Designing a nanobody against an Actinomycetota thioesterase

Our target was a thioesterase from Actinomycetota: MVLVRRKLRRVREEQDRAPGRGSRSATPGHLPQTDARLMTVFDIEVAKRFKDLDPYDHVSNATFLDYVMEARVRVYRALGMYDRGVVGQVVVRQEINYLRPIRFSIEPLMTRTWFSHIGTSSFTMETQLIDEGQLAADAKSVMVCFDKVSSSSRPIPPEFRLLVEEHLEN

Our starting nanobody, numbered straight along its chain, was: EVQLVESGGGVVQPGGSLRLSCVASRIDFRLDFVAWYRQTPGNQRDWLATIIGDWYTNYADSVKGRFTVSRDNAKNTVYLQMNSLRPEDTALYYCRDQVDDYWGQGTLVTVSS

Co-folded model of the target and the binder:
Amino acid sequence: MVLVRRKLRRVREEQDRAPGRGSRSATPGHLPQTDARLMTVFDIEVAKRFKDLDPYDHVSNATFLDYVMEARVRVYRALGMYDRGVVGQVVVRQEINYLRPIRFSIEPLMTRTWFSHIGTSSFTMETQLIDEGQLAADAKSVMVCFDKVSSSSRPIPPEFRLLVEEHLEN
Amino acid sequence: EVQLVESGGGVVQPGGSLRLSCVASRIDFRLDFVAWYRQTPGNQRDWLATIIGDWYTNYADSVKGRFTVSRDNAKNTVYLQMNSLRPEDTALYYCRDQVDDYWGQGTLVTVSS
């Protein structure tokens, strides 16, 4: 387990850290007021499995990323992307902050996922792992639609773009 | 605004080598997914090589075995090592960011006897 030898930092006082890019790469203020009627944040329960534990009865860091991926796939399924022929995509960047351990319990892990950015060929999803009401991790995943034949990015398919745009959290 | 900047082009004899570099104009712009292209006058840009992260590379058949794409994450730089250069490799060489679709201005490579 290579949970970086450093302890996790408290992130609440780091309000300025989140917008380190400054531009708030999400579309500024142009989102319609109708977004208040649409679900832009997906709260999905993920079961903890006994096999997820390391010898110290904590969920391993590798398993945190598995929970993030499961949440992402469940969002795709909830949006009908699985049945719409969503073509290949690659995760080109994965960032995760480990804030608290996740311990085994009968209570499921809550995941909170949203789209935070959309480009021509790329989109960003953010996921919070919440264990028993406490934030245990936050993650950012950048995906790019990829055409393996041309070894190149491709534009987000129109149906998928529309779904992401309708659910873009700003 | 982000611009990609290629460098390392020049004149070289057949059989020689050059290493091209690709950097972004902003220090905070990550080059996670980059491809190299080349263009001769009057023709479209030809794809040469792609690199994604540290785990994926792929090459056009015309350069496979002679060209190698790589990255140095500490310098936020992507390279194209070109070996066994031939006169037909003479072209303007471009890097392209595939995440946000930015291009460089190109660097000229001339292979002449």

The structures and the effect of every change came from computer predictions, not from measurement.

1. Against the starting design, F33G+D100N likely lost on binding, and by a wide margin. The binder's Phe33, in CDR1, had nestled among the target's Val92, Val144, Phe146, Ser152 and Ser153, while Asp100 in CDR3 only grazed target Ser122. The variant could not be placed reliably on the target. Glycine has no side chain, so an emptied hydrophobic patch was a plausible cause, though the two changes were not separated.

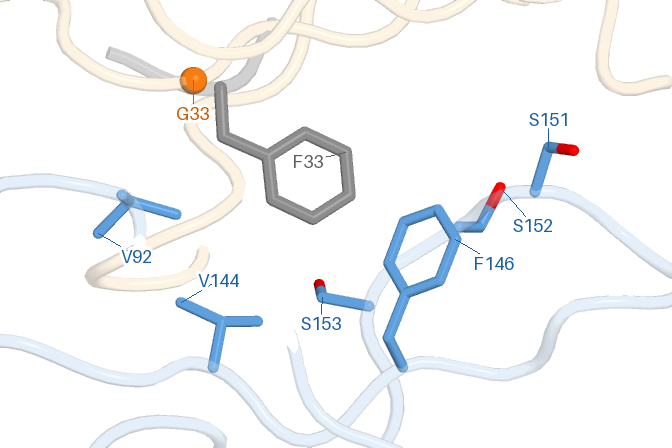
F33G beside target Val92, Val144, Phe146 and Ser151 to Ser153, with the old side chain gray, the new residue orange and the target's residues blue. The close-ups each come from a single predicted structure, whose polar contacts are dashed; the text goes by what most predictions agree on, which may be fewer bonds.

2. For the R30Y+D32L variant, the predicted verdict was a badly impaired binder. Both CDR1 positions had faced the target's Arg93: Arg30 lay against it despite their like charges, and Asp32 formed a salt bridge with it while touching target Val92. No dependable binding mode remained, perhaps because leucine has no charge to pair with arginine. We kept the starting design.

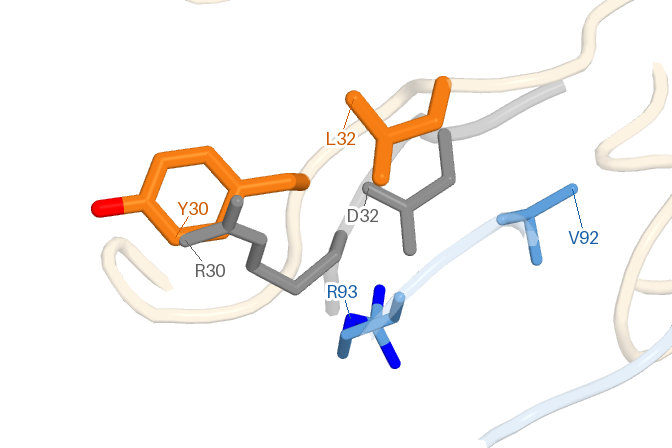
R30Y+D32L with target Val92 and Arg93.

3. R30Y+Q98H, compared with the running best, produced tighter predicted binding, and both changes were carried forward. The binder's Tyr30 still lay against target Arg93, now without a second positive charge. In CDR3, His98 kept glutamine's contact with target Ser152 and its hydrogen bonds to the side chain and backbone of target Ser153. It also pressed against Ser153, although the bond from its own backbone was lost. Either charge relief or the ring's fit could have helped. Since Tyr30 was tolerated here, D32L became the likelier culprit in the previous variant.

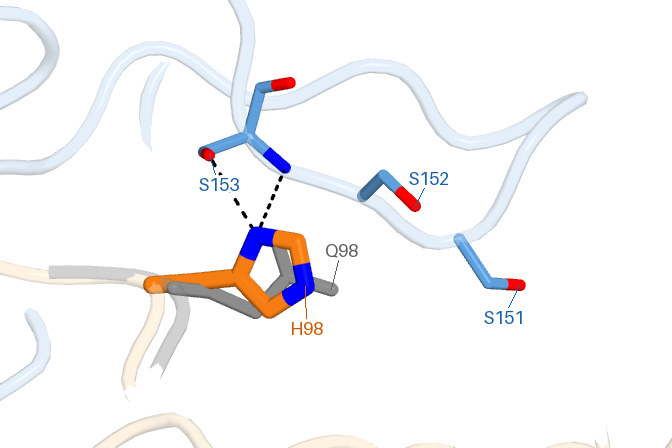
Q98H with target Ser151, Ser152 and Ser153.

4. Against the new running best, D32I+T50I likely lost heavily on binding. The binder's Asp32 had held the salt bridge to target Arg93, and Thr50 in CDR2 had hydrogen-bonded to the backbone of target Ser151. An isoleucine side chain can do neither job, which may explain why no convincing complex emerged.

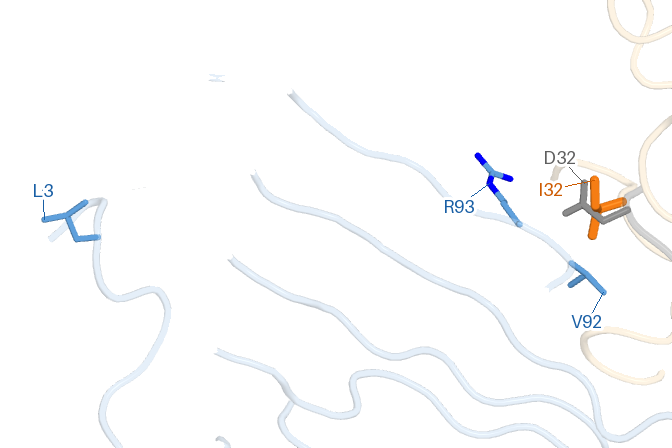
D32I with target Leu3, Val92 and Arg93.

5. Next came I52V+G53R, and the computed verdict was a much weaker binder. In CDR2, Ile52 had rested on the target's Phe146, while Gly53 had no lasting contact. Valine shortened a hydrophobic side chain, and arginine added bulk and positive charge next door. Either might have unsettled the loop, but the variant's placement was too uncertain to tell.

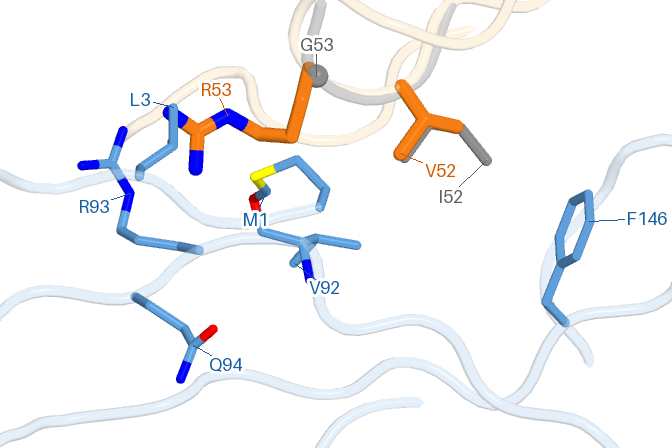
I52V+G53R laid onto the earlier design's pose, with target residues including Val92, Arg93 and Phe146.

6. F33W+V99P, set beside the running best, gave far looser predicted binding. The binder's Phe33 had occupied the patch around target Val92, Val144 and Phe146. Val99 in CDR3 had also touched Val144, and its backbone had hydrogen-bonded to target Ser122. The variant found no clear seat on the target. Tryptophan may have been too large, and proline, which restricts the backbone and lacks an amide hydrogen, may have broken that bond.

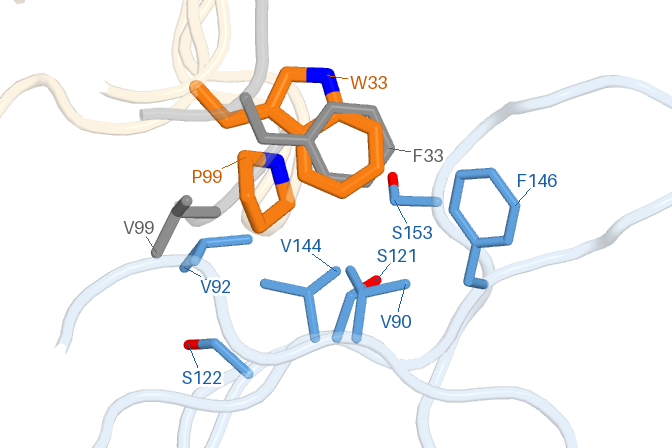
F33W+V99P with target residues including Val92, Ser122, Val144 and Phe146.

7. G53L+Y56R likely fell far behind the running best on binding. The binder's Gly53 had no regular partner, but Tyr56, also in CDR2, had both leaned on target Phe146 and hydrogen-bonded to target Ser151. A ring tipped with a hydroxyl suits that mixed surface, and flexible, charged arginine was probably a poor substitute. With no trustworthy structure for the complex, leucine's share remained unknown.

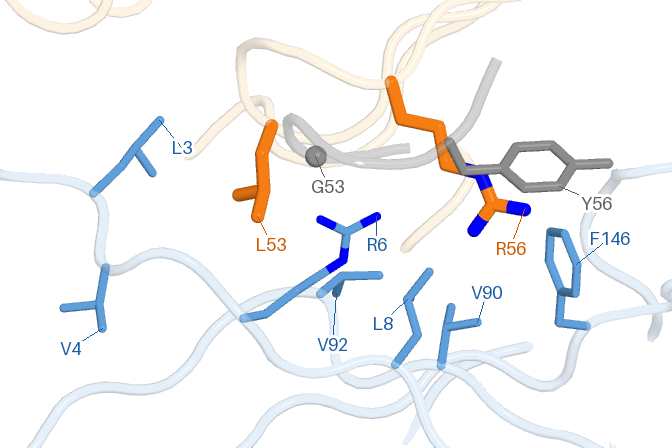
G53L+Y56R with target residues including Arg6, Val90, Val92 and Phe146.

8. For G53N+D101G, the predicted verdict was an improved binder, and it became the running best. The binder's Asn53 made a hydrogen bond to the backbone of target Val92, where glycine had made no steady contact. A small amide suits an available backbone group on a strand. In CDR3, Gly101 gave up aspartate's faint contacts with target Thr120, Ser121 and Ser153. The new bond was an attractive explanation, but removing a charge or freeing CDR3 could also have contributed.

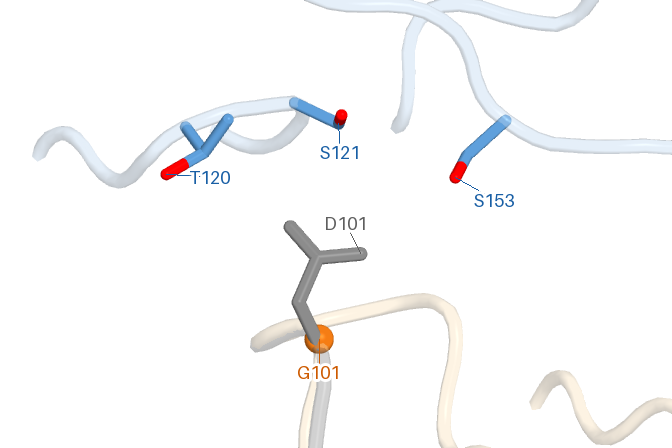
D101G with target Thr120, Ser121 and Ser153.

9. Y30K+V99T, compared with that running best, produced looser predicted binding. The binder's Lys30 still lay against target Arg93, and Thr99 kept both the backbone bond to target Ser122 and the contact with target Val144. Binder His98 even gained a bond from its backbone to target Ser153, so the contacts alone did not explain the loss. Chemistry offered two possibilities: lysine put positive charge back beside arginine, and threonine brought a hydroxyl to a hydrophobic contact.

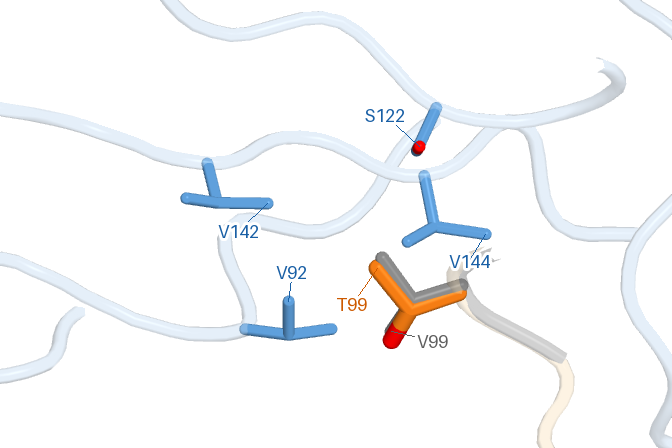
V99T, with the old binder laid onto the new pose, beside target Val92, Ser122, Val142 and Val144.

10. Against the running best, Y30D+V99L likely lost a great deal of binding. The binder's Tyr30 and Val99 had sat against target Arg93 and Val144 respectively, and the variant had no well-defined docking. You might have expected aspartate to welcome a nearby arginine, but any such benefit was not enough. Losing tyrosine's broad surface, or crowding Val144 with the longer leucine, may have mattered more.

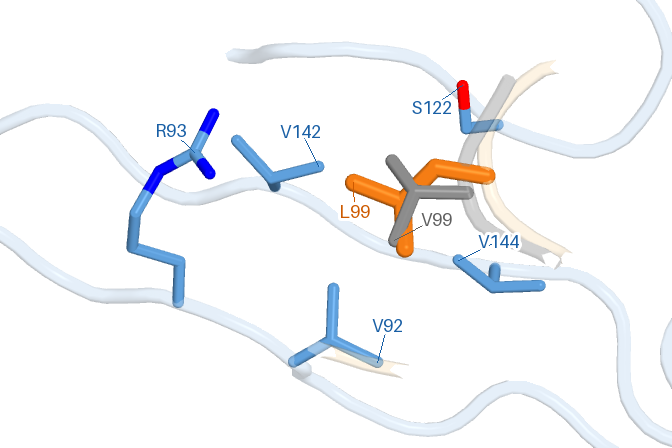
V99L with target Val92, Arg93, Ser122, Val142 and Val144.

11. On Y30R+H98V, the computed verdict was a severely impaired binder. Arginine restored the like charge at the binder position facing target Arg93, and valine removed the polar ring that had engaged target Ser152 and Ser153. No reliable arrangement was found. The starting design had docked with Arg30, which cast suspicion on valine, a side chain with no hydrogen bonds to offer serines.

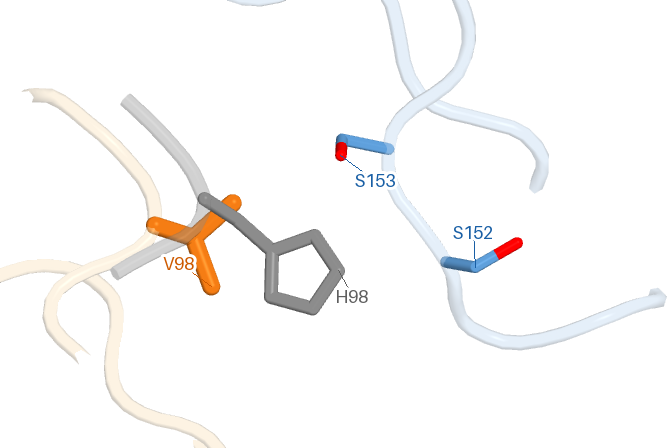
H98V with target Ser152 and Ser153.

12. Y30S+H98S, relative to the running best, gave much looser predicted binding. Two binder rings, one against target Arg93 and one against target Ser152 and Ser153, became small polar side chains, and the interface could no longer be modelled with confidence. Serine can still form hydrogen bonds, so reach and contact surface probably mattered at one or both positions.

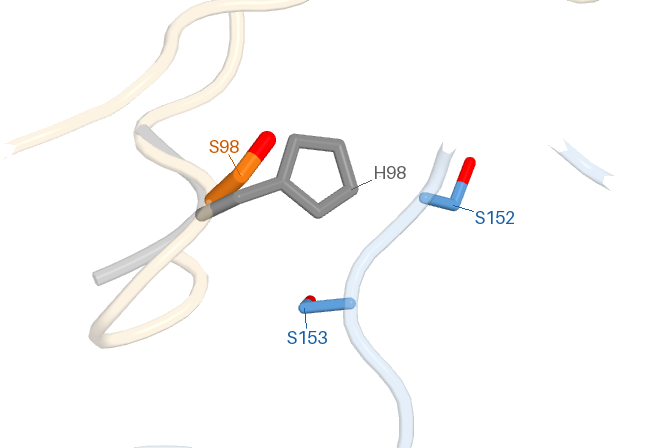
H98S laid onto the earlier design's pose, with target Ser152 and Ser153.

13. T50V+D100A likely lost to the running best on binding by a long way. The binder's Val50 lacked threonine's hydrogen bond to the backbone of target Ser151 and now only brushed that residue. Ala100 in CDR3 lost aspartate's slight contacts with target His117 and Ser122. Valine is nearly threonine's shape, so the missing hydroxyl was a natural suspect, in keeping with the variant containing T50I. Neither change at position 50 was tested alone, however.

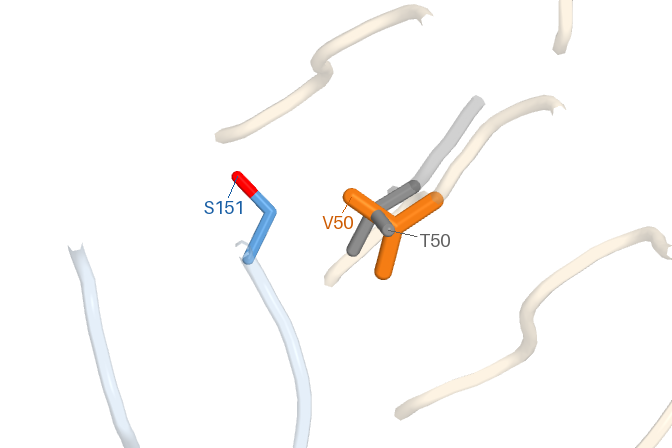
T50V with target Ser151.

14. For D32E+H98F, the predicted verdict was a far poorer binder. Glutamate kept the charge that binder Asp32 had offered target Arg93, but on a longer arm. Phenylalanine kept a ring where binder His98 had met target Ser152 and Ser153, but without the nitrogens. Conservative as both looked, no settled pose emerged, suggesting that salt-bridge geometry, the ring's hydrogen bonding, or both were important.

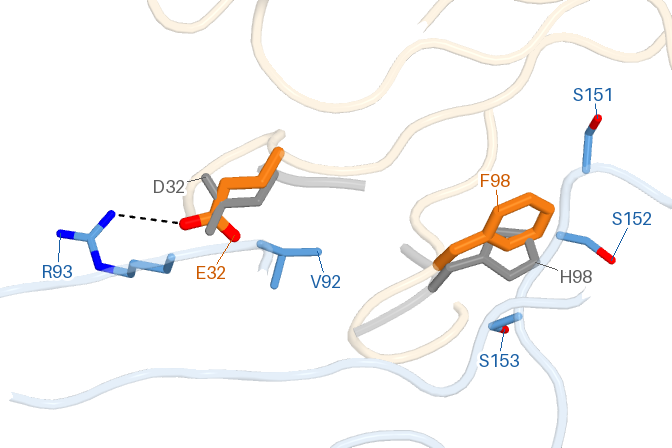
D32E+H98F with target Val92, Arg93 and Ser151 to Ser153.

15. T57L+D100E, compared with the running best, produced tighter predicted binding, and both changes were kept. The binder's Asp100 had only skimmed target His117 and Ser122, whereas Glu100, one carbon longer, lay against His117 and hydrogen-bonded to it. Position 57 in CDR2 had no persistent target contact as threonine or leucine. Glutamate's reach was therefore the more visible explanation, though an indirect effect of leucine could not be excluded.

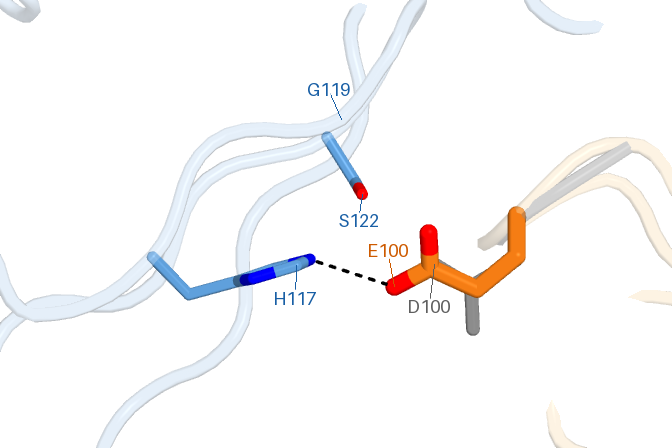
D100E with target His117, Gly119 and Ser122.

That variant was the best overall. It carried R30Y+G53N+T57L+Q98H+D100E+D101G and was predicted to bind far better than the starting design, with a confidently modelled interface. Its sequence was: EVQLVESGGGVVQPGGSLRLSCVASRIDFYLDFVAWYRQTPGNQRDWLATIINDWYLNYADSVKGRFTVSRDNAKNTVYLQMNSLRPEDTALYYCRDHVEGYWGQGTLVTVSS

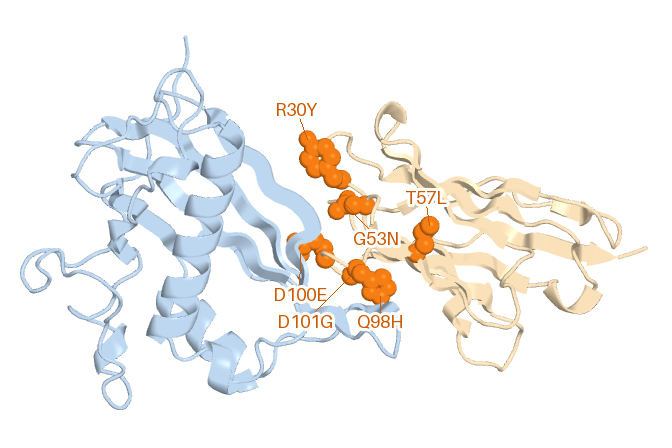
The whole final complex, with the target pale blue, the binder pale orange and the side chains that differ from the start as orange spheres.

So what did this target want from a binder? The changes came in pairs, so each preference was an inference. The predictions favored a hydrophobic centre, with binder Phe33, Ile52, Tyr56 and Val99 covering the target's Val92, Val144 and Phe146, and binder Trp55 meeting target Val90. Facing target Arg93, they favored a short acid at binder position 32 and an uncharged aromatic at 30.

Around that centre, they favored polar side chains of suitable length. The binder's Thr50, Tyr56 and Asn58 hydrogen-bonded to target Ser151, with framework Trp47 alongside. Binder His98 engaged target Ser153, binder Asn53 the backbone of target Val92, and binder Glu100 target His117.

The predictions went against variants that put positive charge beside target Arg93, replaced binder Asp32, Tyr56 or Val99, resized Phe33, trimmed Ile52, or placed arginine or leucine at 53. They also disfavored those that removed the hydroxyl at binder position 50 or put a small or nonpolar side chain at 98.